# Substitutions in a nanobody against a DUF1905 protein

The target is a DUF1905 domain-containing protein from Aureicoccus marinus: MTYQFSGKVWKSGENAGWVFVSLPKDIAKEIRKTLQWQEEGWGRMKATAITKHKEWETAIWFDKKQDTYLLPLKAEIRKKAQIELGDIIEVEVKL

The starting binder is a nanobody, numbered sequentially along its chain: QVQLVESGGGLVQAGGSLRLSCAASGSTDSILGRGWYRQAPGKQRELVAVITVTGDEHYADSVEGRSTISSDNAKNTVYLQLSSLKPEDTAVYYCNADTMEEDSPFTEYEYWGQGTQVTVSS

This is the structural model for those sequences.
């Protein structure tokens, strides 16, 4: 299954330092309805992500506070794709 | 690389309490979630509790209401407090870390401790 969306790049807290984009809630509801069986452990789902022609293997995690999946953005990918905090990026997620 | 060391296991009477500790070292800034799994003899390993980098806590139904996971980032340590212990809680408890290394291939997600035995006597 492939999902395309735009999302704003944000950073998790001061201490953690991880950078994410959140999936839109309507896409997250669709994923949970049809693909929840693919979740591992505490809610991790393996994914392939693509943005600005950079493709990488990753995972998405369901976050209860936001009621959606979070996609982490590796520093390597942010550097290669010139992604900064606050940017709105187009993302494709293959599950 | 992340190394995980558990402590705090042992023998405890039913109804008692126990606090497990898991100290992490190495590339700890790559950790997205930390927690505890357990495996009783003849059973599959099961999730007990996880705390994520965003502060979300996840608990298995079997321990909900009688367990608390917490973290001390200054010590790179996660704790699992178990109370109202039952003989069914007897298991080896494993610390686990889910990571995403900045320079690693996709396949290196998880690190595990050696395990600490918890035995609950009736």
């Amino acid at each position: 299954m492939t999902y395309q969306f735009s999302g704003k790049v944000w950073k998790s807290g001061e201490n953690a330092g991880w950078v994410f984009v959140s999936l839109p809630k309507d896409i997250a509801k669709e994923i949970r309805k049809t693909l929840q069986w693919q979740e591992e452990g505490w809610g991790r789902m393996k994914a392939t992500a693509i943005t600005k022609h950079k493709e990488w293997e990753t995972a998405i995690w369901f976050d209860k506070k936001q009621d959606t999946y979070l996609l982490p953005l590796k520093a390597e990918i942010r550097k290669k794709a010139q992604i900064e905090l606050g940017d709105i990026i187009e993302v494709e997620v293959k599950l | 690389q992340v190394q995980l060391v558990e402590s705090g296991g042992g023998l405890v009477q039913a109804g008692g309490s126990l606090r497990l500790s898991c100290a992490a070292s190495g590339s700890t800034d790559s950790i997205l979630g930390r927690g505890w799994y357990r495996q009783a003899p003849g059973k599959q390993r099961e999730l007990v509790a996880v705390i994520t980098v965003t502060g979300d806590e996840h608990y298995a139904d079997s321990v909900e209401g009688r367990s608390t996971i917490s973290s001390d980032n200054a010590k790179n340590t996660v704790y699992l407090q178990l109370s109202s212990l039952k003989p069914e809680d007897t298991a080896v408890y494993y610390c686990n870390a889910d990571t995403m290394e900045e320079d690693s291939p996709f396949t290196e997600y998880e690190y595990w401790g050696q395990g600490t035995q918890v035995t609950v006597s009736s």

The site combines the target's aromatic Trp18, Phe20, Trp42 and Trp61 with charged residues, including Arg44, Asp63, Lys64 and Lys74. All structures and binding outcomes here are computed predictions, not measurements. Each variant is built on and compared with the reference, the best design so far.

## E108L

Glu108 in CDR3 has no lasting contact with the target. What does E108L do to binding?

Predicted binding improves, and the substitution is kept. Leucine rests against target Arg44, whose long hydrocarbon stem probably suits a nonpolar neighbour.

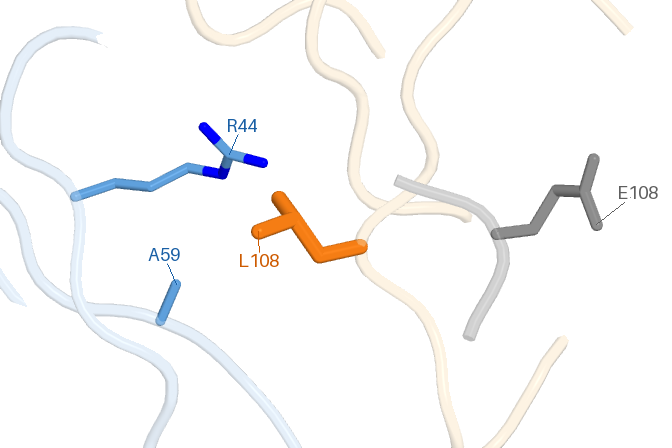
E108L beside target Arg44 and Ala59, with the old binder overlaid on the new pose (old side chain gray, new orange, target blue). These views use one predicted model apiece and draw its polar contacts as dashes; some don't hold up in repeat predictions, and the text doesn't count them.

## D56K and E102M

Asp56 in CDR2 lies against target Asp63, despite their shared charge, and hydrogen-bonds to the Lys64 backbone. Glu102 in CDR3 touches target Lys74 and bonds to the Ala75 backbone. How does D56K with E102M compare?

It falls far short in predicted affinity, with no reliable binding pose. Lysine might be repelled by target Lys64 and Lys65, but neither substitution can be blamed alone.

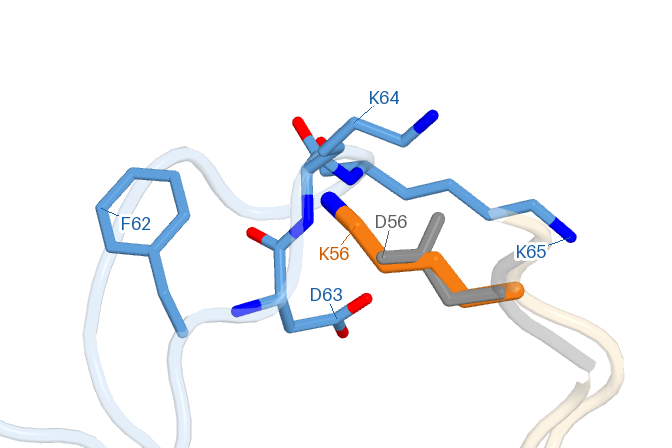
D56K overlaid on the earlier pose, near target Asp63, Lys64 and Lys65.

## S30D

Ser30 in CDR1 only grazes target Trp18. Does S30D sacrifice binding strength?

No, predicted strength improves, and the substitution stays. Aspartate also just grazes Trp18, so local contacts do not explain the gain. Elsewhere, framework Tyr37 gains a hydrogen bond to the backbone of target Trp42.

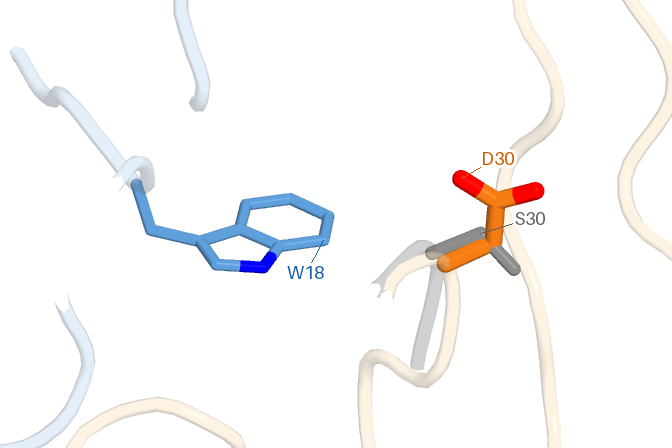
S30D beside target Trp18.

## G33I

Gly33 in CDR1 makes faint contact with target Trp42. Is the G33I version a better binder?

No, it is predicted to be much poorer. Isoleucine reaches target Trp42 and Trp61, but binder Tyr37 and Asp98 lose their hydrogen bonds to Trp42. The added bulk probably disturbs the fit around this tryptophan.

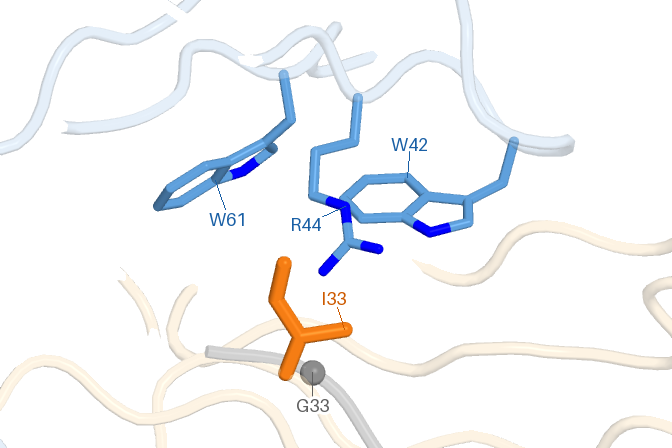
G33I among target Trp42, Arg44 and Trp61.

## F106P

Phe106 in CDR3 lies against target Trp56, Glu57, Lys74 and Ile77. What follows from F106P?

Predicted binding is essentially unaltered, so the reference stands. Proline retains the Lys74 and Ile77 contacts, and the aromatic ring appears dispensable.

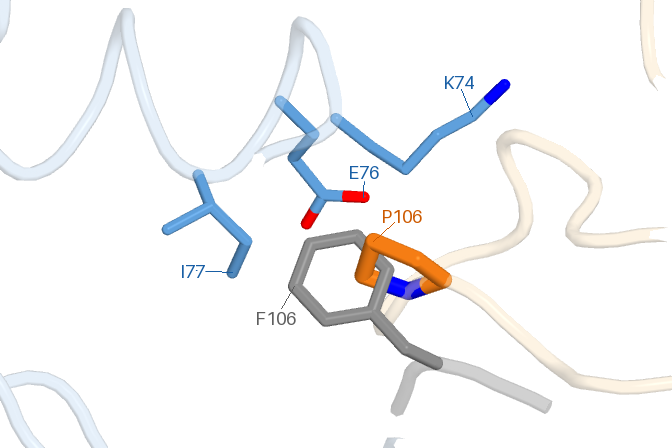
F106P near target Lys74, Glu76 and Ile77, with the old binder overlaid on the new pose.

## T54Y

Thr54 in CDR2 touches target Phe20 and hydrogen-bonds to Asp63. How does T54Y measure up?

Its predicted affinity is far below the reference, and no dependable pose emerges. Tyrosine is probably too large for a spot where threonine supplies both a small nonpolar surface and a well-placed hydroxyl.

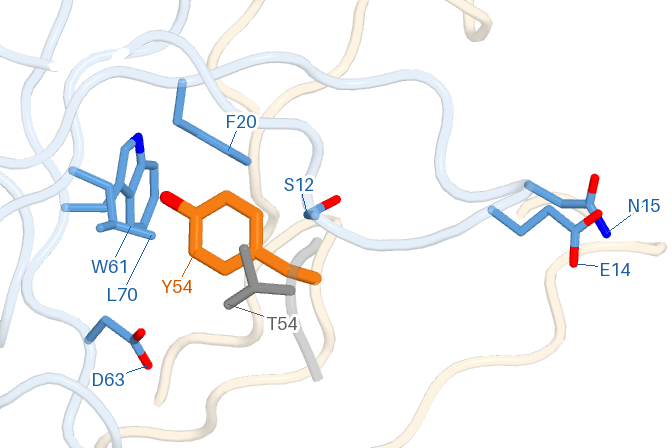
T54Y near target Phe20, Trp61 and Asp63.

## F106Y and L108I

In CDR3, Phe106 contacts target Trp56, Glu57, Lys74 and Ile77, while Leu108 now touches Ala59. Does F106Y with L108I cost binding strength?

No, predicted strength is preserved, but neither is adopted. Tyrosine shifts to target Lys46 and the strand from Glu57 to Ala59, and isoleucine meets Arg44. This part of the loop seems to accept several arrangements.

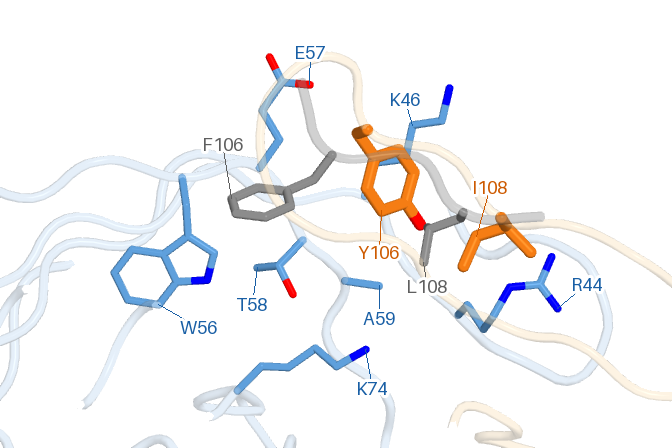
F106Y and L108I near target Arg44, Lys46, Glu57 and Ala59.

## L32I

Leu32 in CDR1 sits against target Trp18 and Trp61. Does L32I make a better binder?

Yes, it is predicted to bind better and becomes the reference. Isoleucine keeps those contacts and adds target Trp42. Branching closer to the backbone probably fits this aromatic cluster better without adding volume.

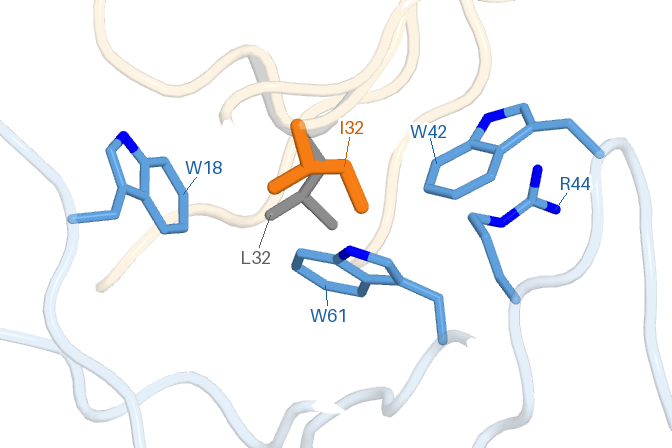
L32I among target Trp18, Trp42, Arg44 and Trp61.

## D98S

Asp98 in CDR3 hydrogen-bonds to target Trp42 and forms a salt bridge with Arg44. What is the consequence of D98S?

Predicted binding drops sharply. Serine hydrogen-bonds to Arg44 but loses the charge pairing and the Trp42 bond, suggesting that the carboxylate anchors this region. A salt bridge that binder Asp30 has by now formed with target Lys74 also disappears.

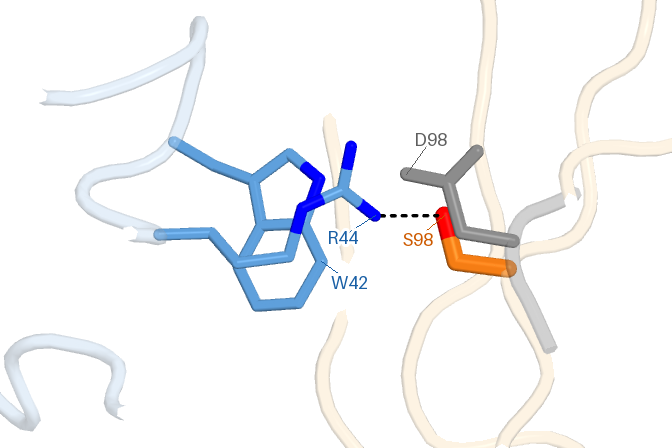
D98S beside target Trp42 and Arg44.

## E102W

Glu102 in CDR3 touches target Lys74, bonds to the Ala75 backbone and sits near the similarly charged Glu76. How does E102W compare with the reference?

It falls short in predicted affinity. Tryptophan moves to target Lys46, Ala47 and Glu57 and bonds to the Thr58 backbone, while binder Met100 loses its backbone bond to target Lys74. Accommodating the large ring probably pulls the loop out of place.

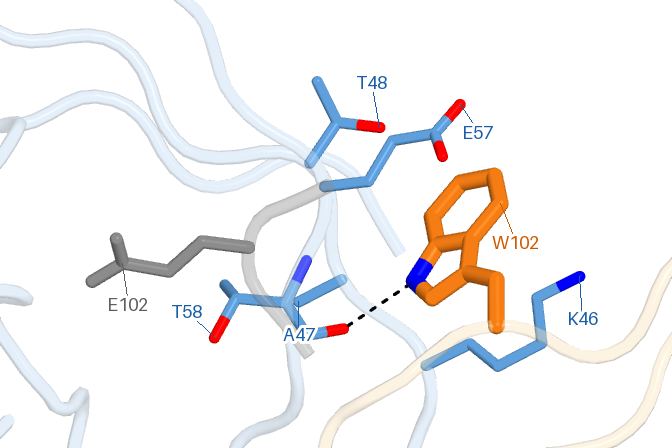
E102W near target Lys46, Ala47, Glu57 and Thr58, with the old binder overlaid on the new pose.

## M100L and E101T

In CDR3, Met100 touches target Trp18, Ala59 and Pro72 and makes a backbone bond to Lys74, which Glu101 merely brushes. Does M100L with E101T give up binding strength?

No, predicted strength rises, and both are carried forward. Leucine lies against target Thr58 and Pro72 and keeps the backbone bond, while threonine remains peripheral. Binder Thr107, Leu108 and Glu110 gain contacts, so the loop may sit better, though neither substitution can be credited separately.

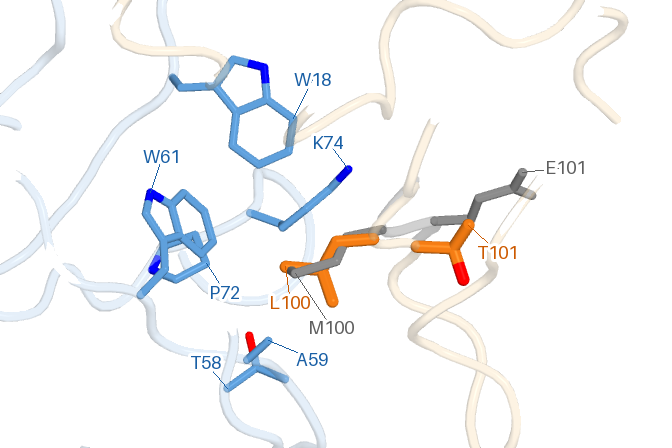
M100L and E101T near target Thr58, Pro72 and Lys74.

## D30M and H58Y

Asp30 in CDR1 pairs with target Lys74. His58 in CDR2 rests on target Trp42 and bonds to its backbone. Is D30M with H58Y a better binder?

No, it is predicted to be far poorer. Methionine trades the salt bridge for contact with target Trp18, and tyrosine leaves Trp42 for Lys64 and the Phe62 backbone. Either change, or both, could be responsible.

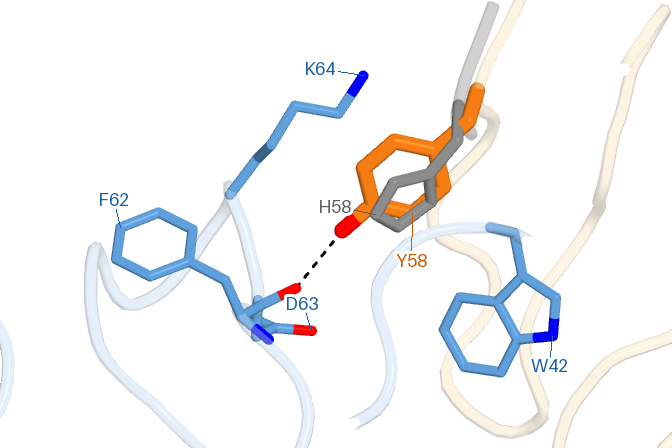
H58Y near target Trp42, Phe62, Asp63 and Lys64.

## T107V

Thr107 in CDR3 touches target Glu57. What does T107V mean for binding?

Predicted binding hardly changes, and threonine stays. The similarly shaped valine touches target Glu57 and Thr58, so the hydroxyl seems unimportant.

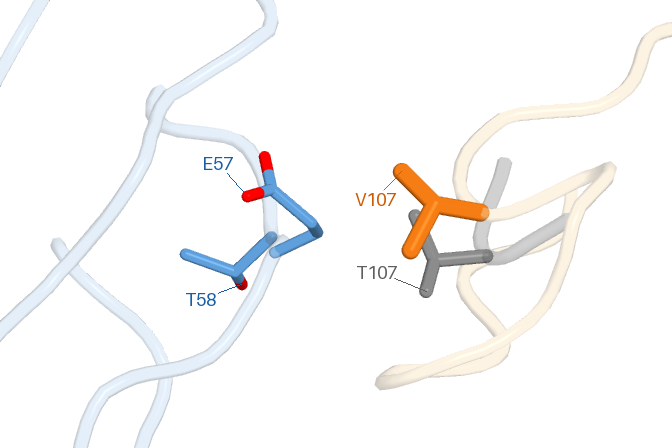
T107V beside target Glu57 and Thr58.

## D29S and T107V

Asp29 in CDR1 now only skims target Trp18, and Thr107 touches Glu57. How does D29S with T107V fare?

It closely matches the reference in predicted affinity and is not kept. Serine skims Trp18 too, and valine again meets Glu57 and Thr58. The charge at binder position 29 appears to contribute little.

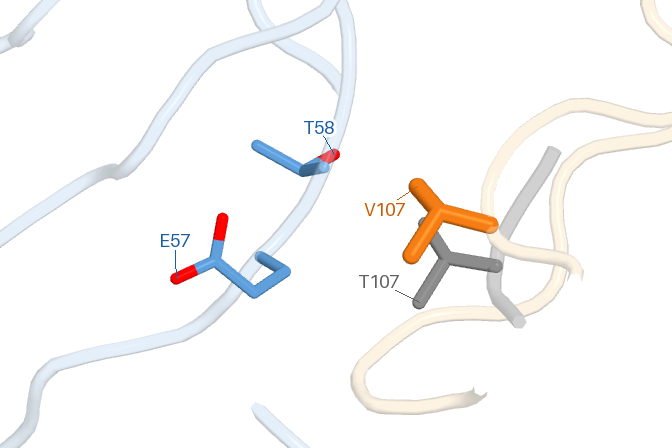
T107V, from the double variant, beside target Glu57 and Thr58.

## H58Q

His58 in CDR2 holds its ring contact and backbone hydrogen bond with target Trp42. Does H58Q sacrifice binding strength?

No, predicted strength holds level, and histidine stays. Like tyrosine earlier, glutamine turns to target Lys64 and the Phe62 backbone, and binder Asp30 loses its salt bridge. Those shifts alone therefore seem insufficient to explain the D30M and H58Y result, although new contacts with target Phe20 and Trp10 may compensate here.

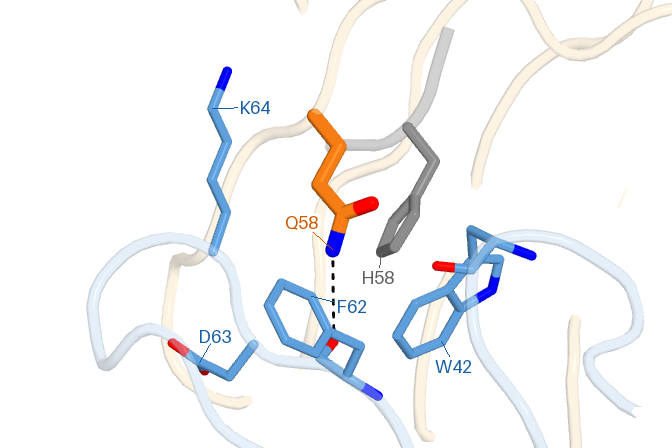
H58Q near target Trp42, Phe62, Asp63 and Lys64.

## T107R

Thr107 in CDR3 still lies against target Glu57. Is the T107R version a better binder?

No, the two are predicted to be on par, and the reference stands. Arginine finds no stable partner despite the nearby glutamate, suggesting that this position matters little.

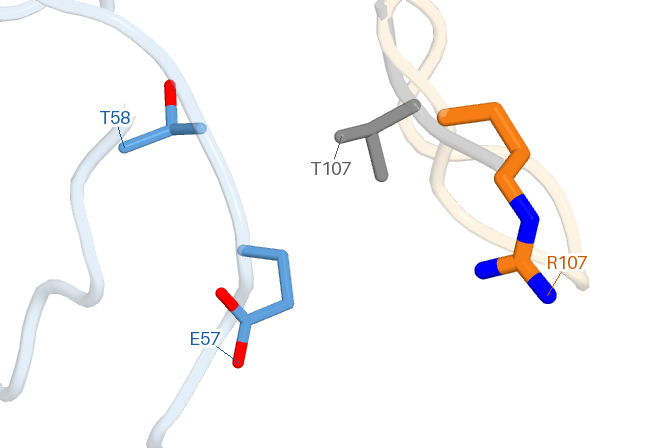
T107R near target Glu57 and Thr58.

## E102S and T107V

Glu102 in CDR3 touches target Lys74 and bonds to the backbone of Ala75 and Glu76, close to the latter's negative charge. Thr107 touches target Glu57. What results from E102S with T107V?

Predicted binding is about the same, so neither is adopted. Valine keeps the Glu57 contact, while serine makes only slight contact with Lys74 and Glu76. Relief from charge repulsion may offset the lost hydrogen bonds.

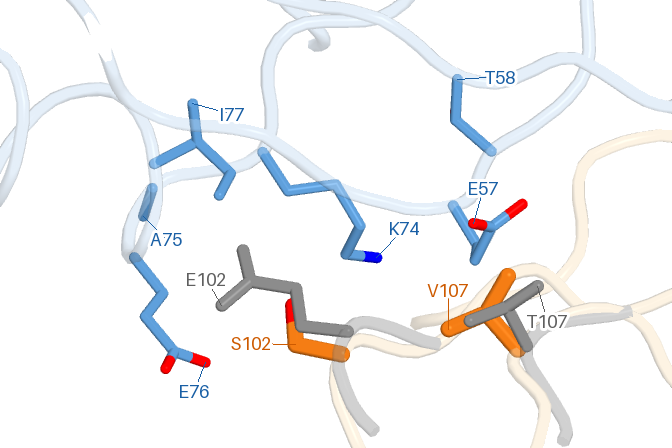
E102S and T107V near target Glu57, Lys74, Ala75 and Glu76.

## What the target wants from a binder

The best design carries S30D, L32I, M100L, E101T and E108L. It is predicted to bind far better than the start, with a confidently modelled interface: QVQLVESGGGLVQAGGSLRLSCAASGSTDDIIGRGWYRQAPGKQRELVAVITVTGDEHYADSVEGRSTISSDNAKNTVYLQLSSLKPEDTAVYYCNADTLTEDSPFTLYEYWGQGTQVTVSS

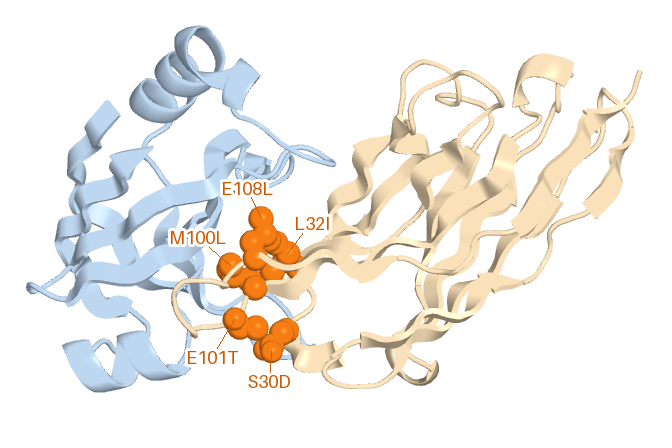
The final complex, with the target pale blue, the binder pale orange and substituted side chains as orange spheres.

The predictions favor a close nonpolar fit around the target's tryptophans. Binder Ile32 meets Trp18, Trp42 and Trp61, with glycine beside it at position 33. Binder Tyr37, Leu47, Val50, Thr52 and His58 also surround Trp42, although glutamine is tolerated at 58.

They favor small polar side chains at the anchors: binder Asp98 for target Trp42 and Arg44, and Thr54 for Phe20 and Asp63. Aspartate is also preferred at binder position 30, near target Lys74, though its salt bridge may not be the reason. In CDR3, Leu108 suits the stems of target Arg44 and Lys46, and Leu100, tested only alongside Thr101, sits against Thr58 and Pro72.

Binder positions 29, 106 and 107 tolerate the changes tried. The predictions argue against bulk at 33, 54 and 102, against removing the charge at 98, and against the pairs D56K with E102M and D30M with H58Y.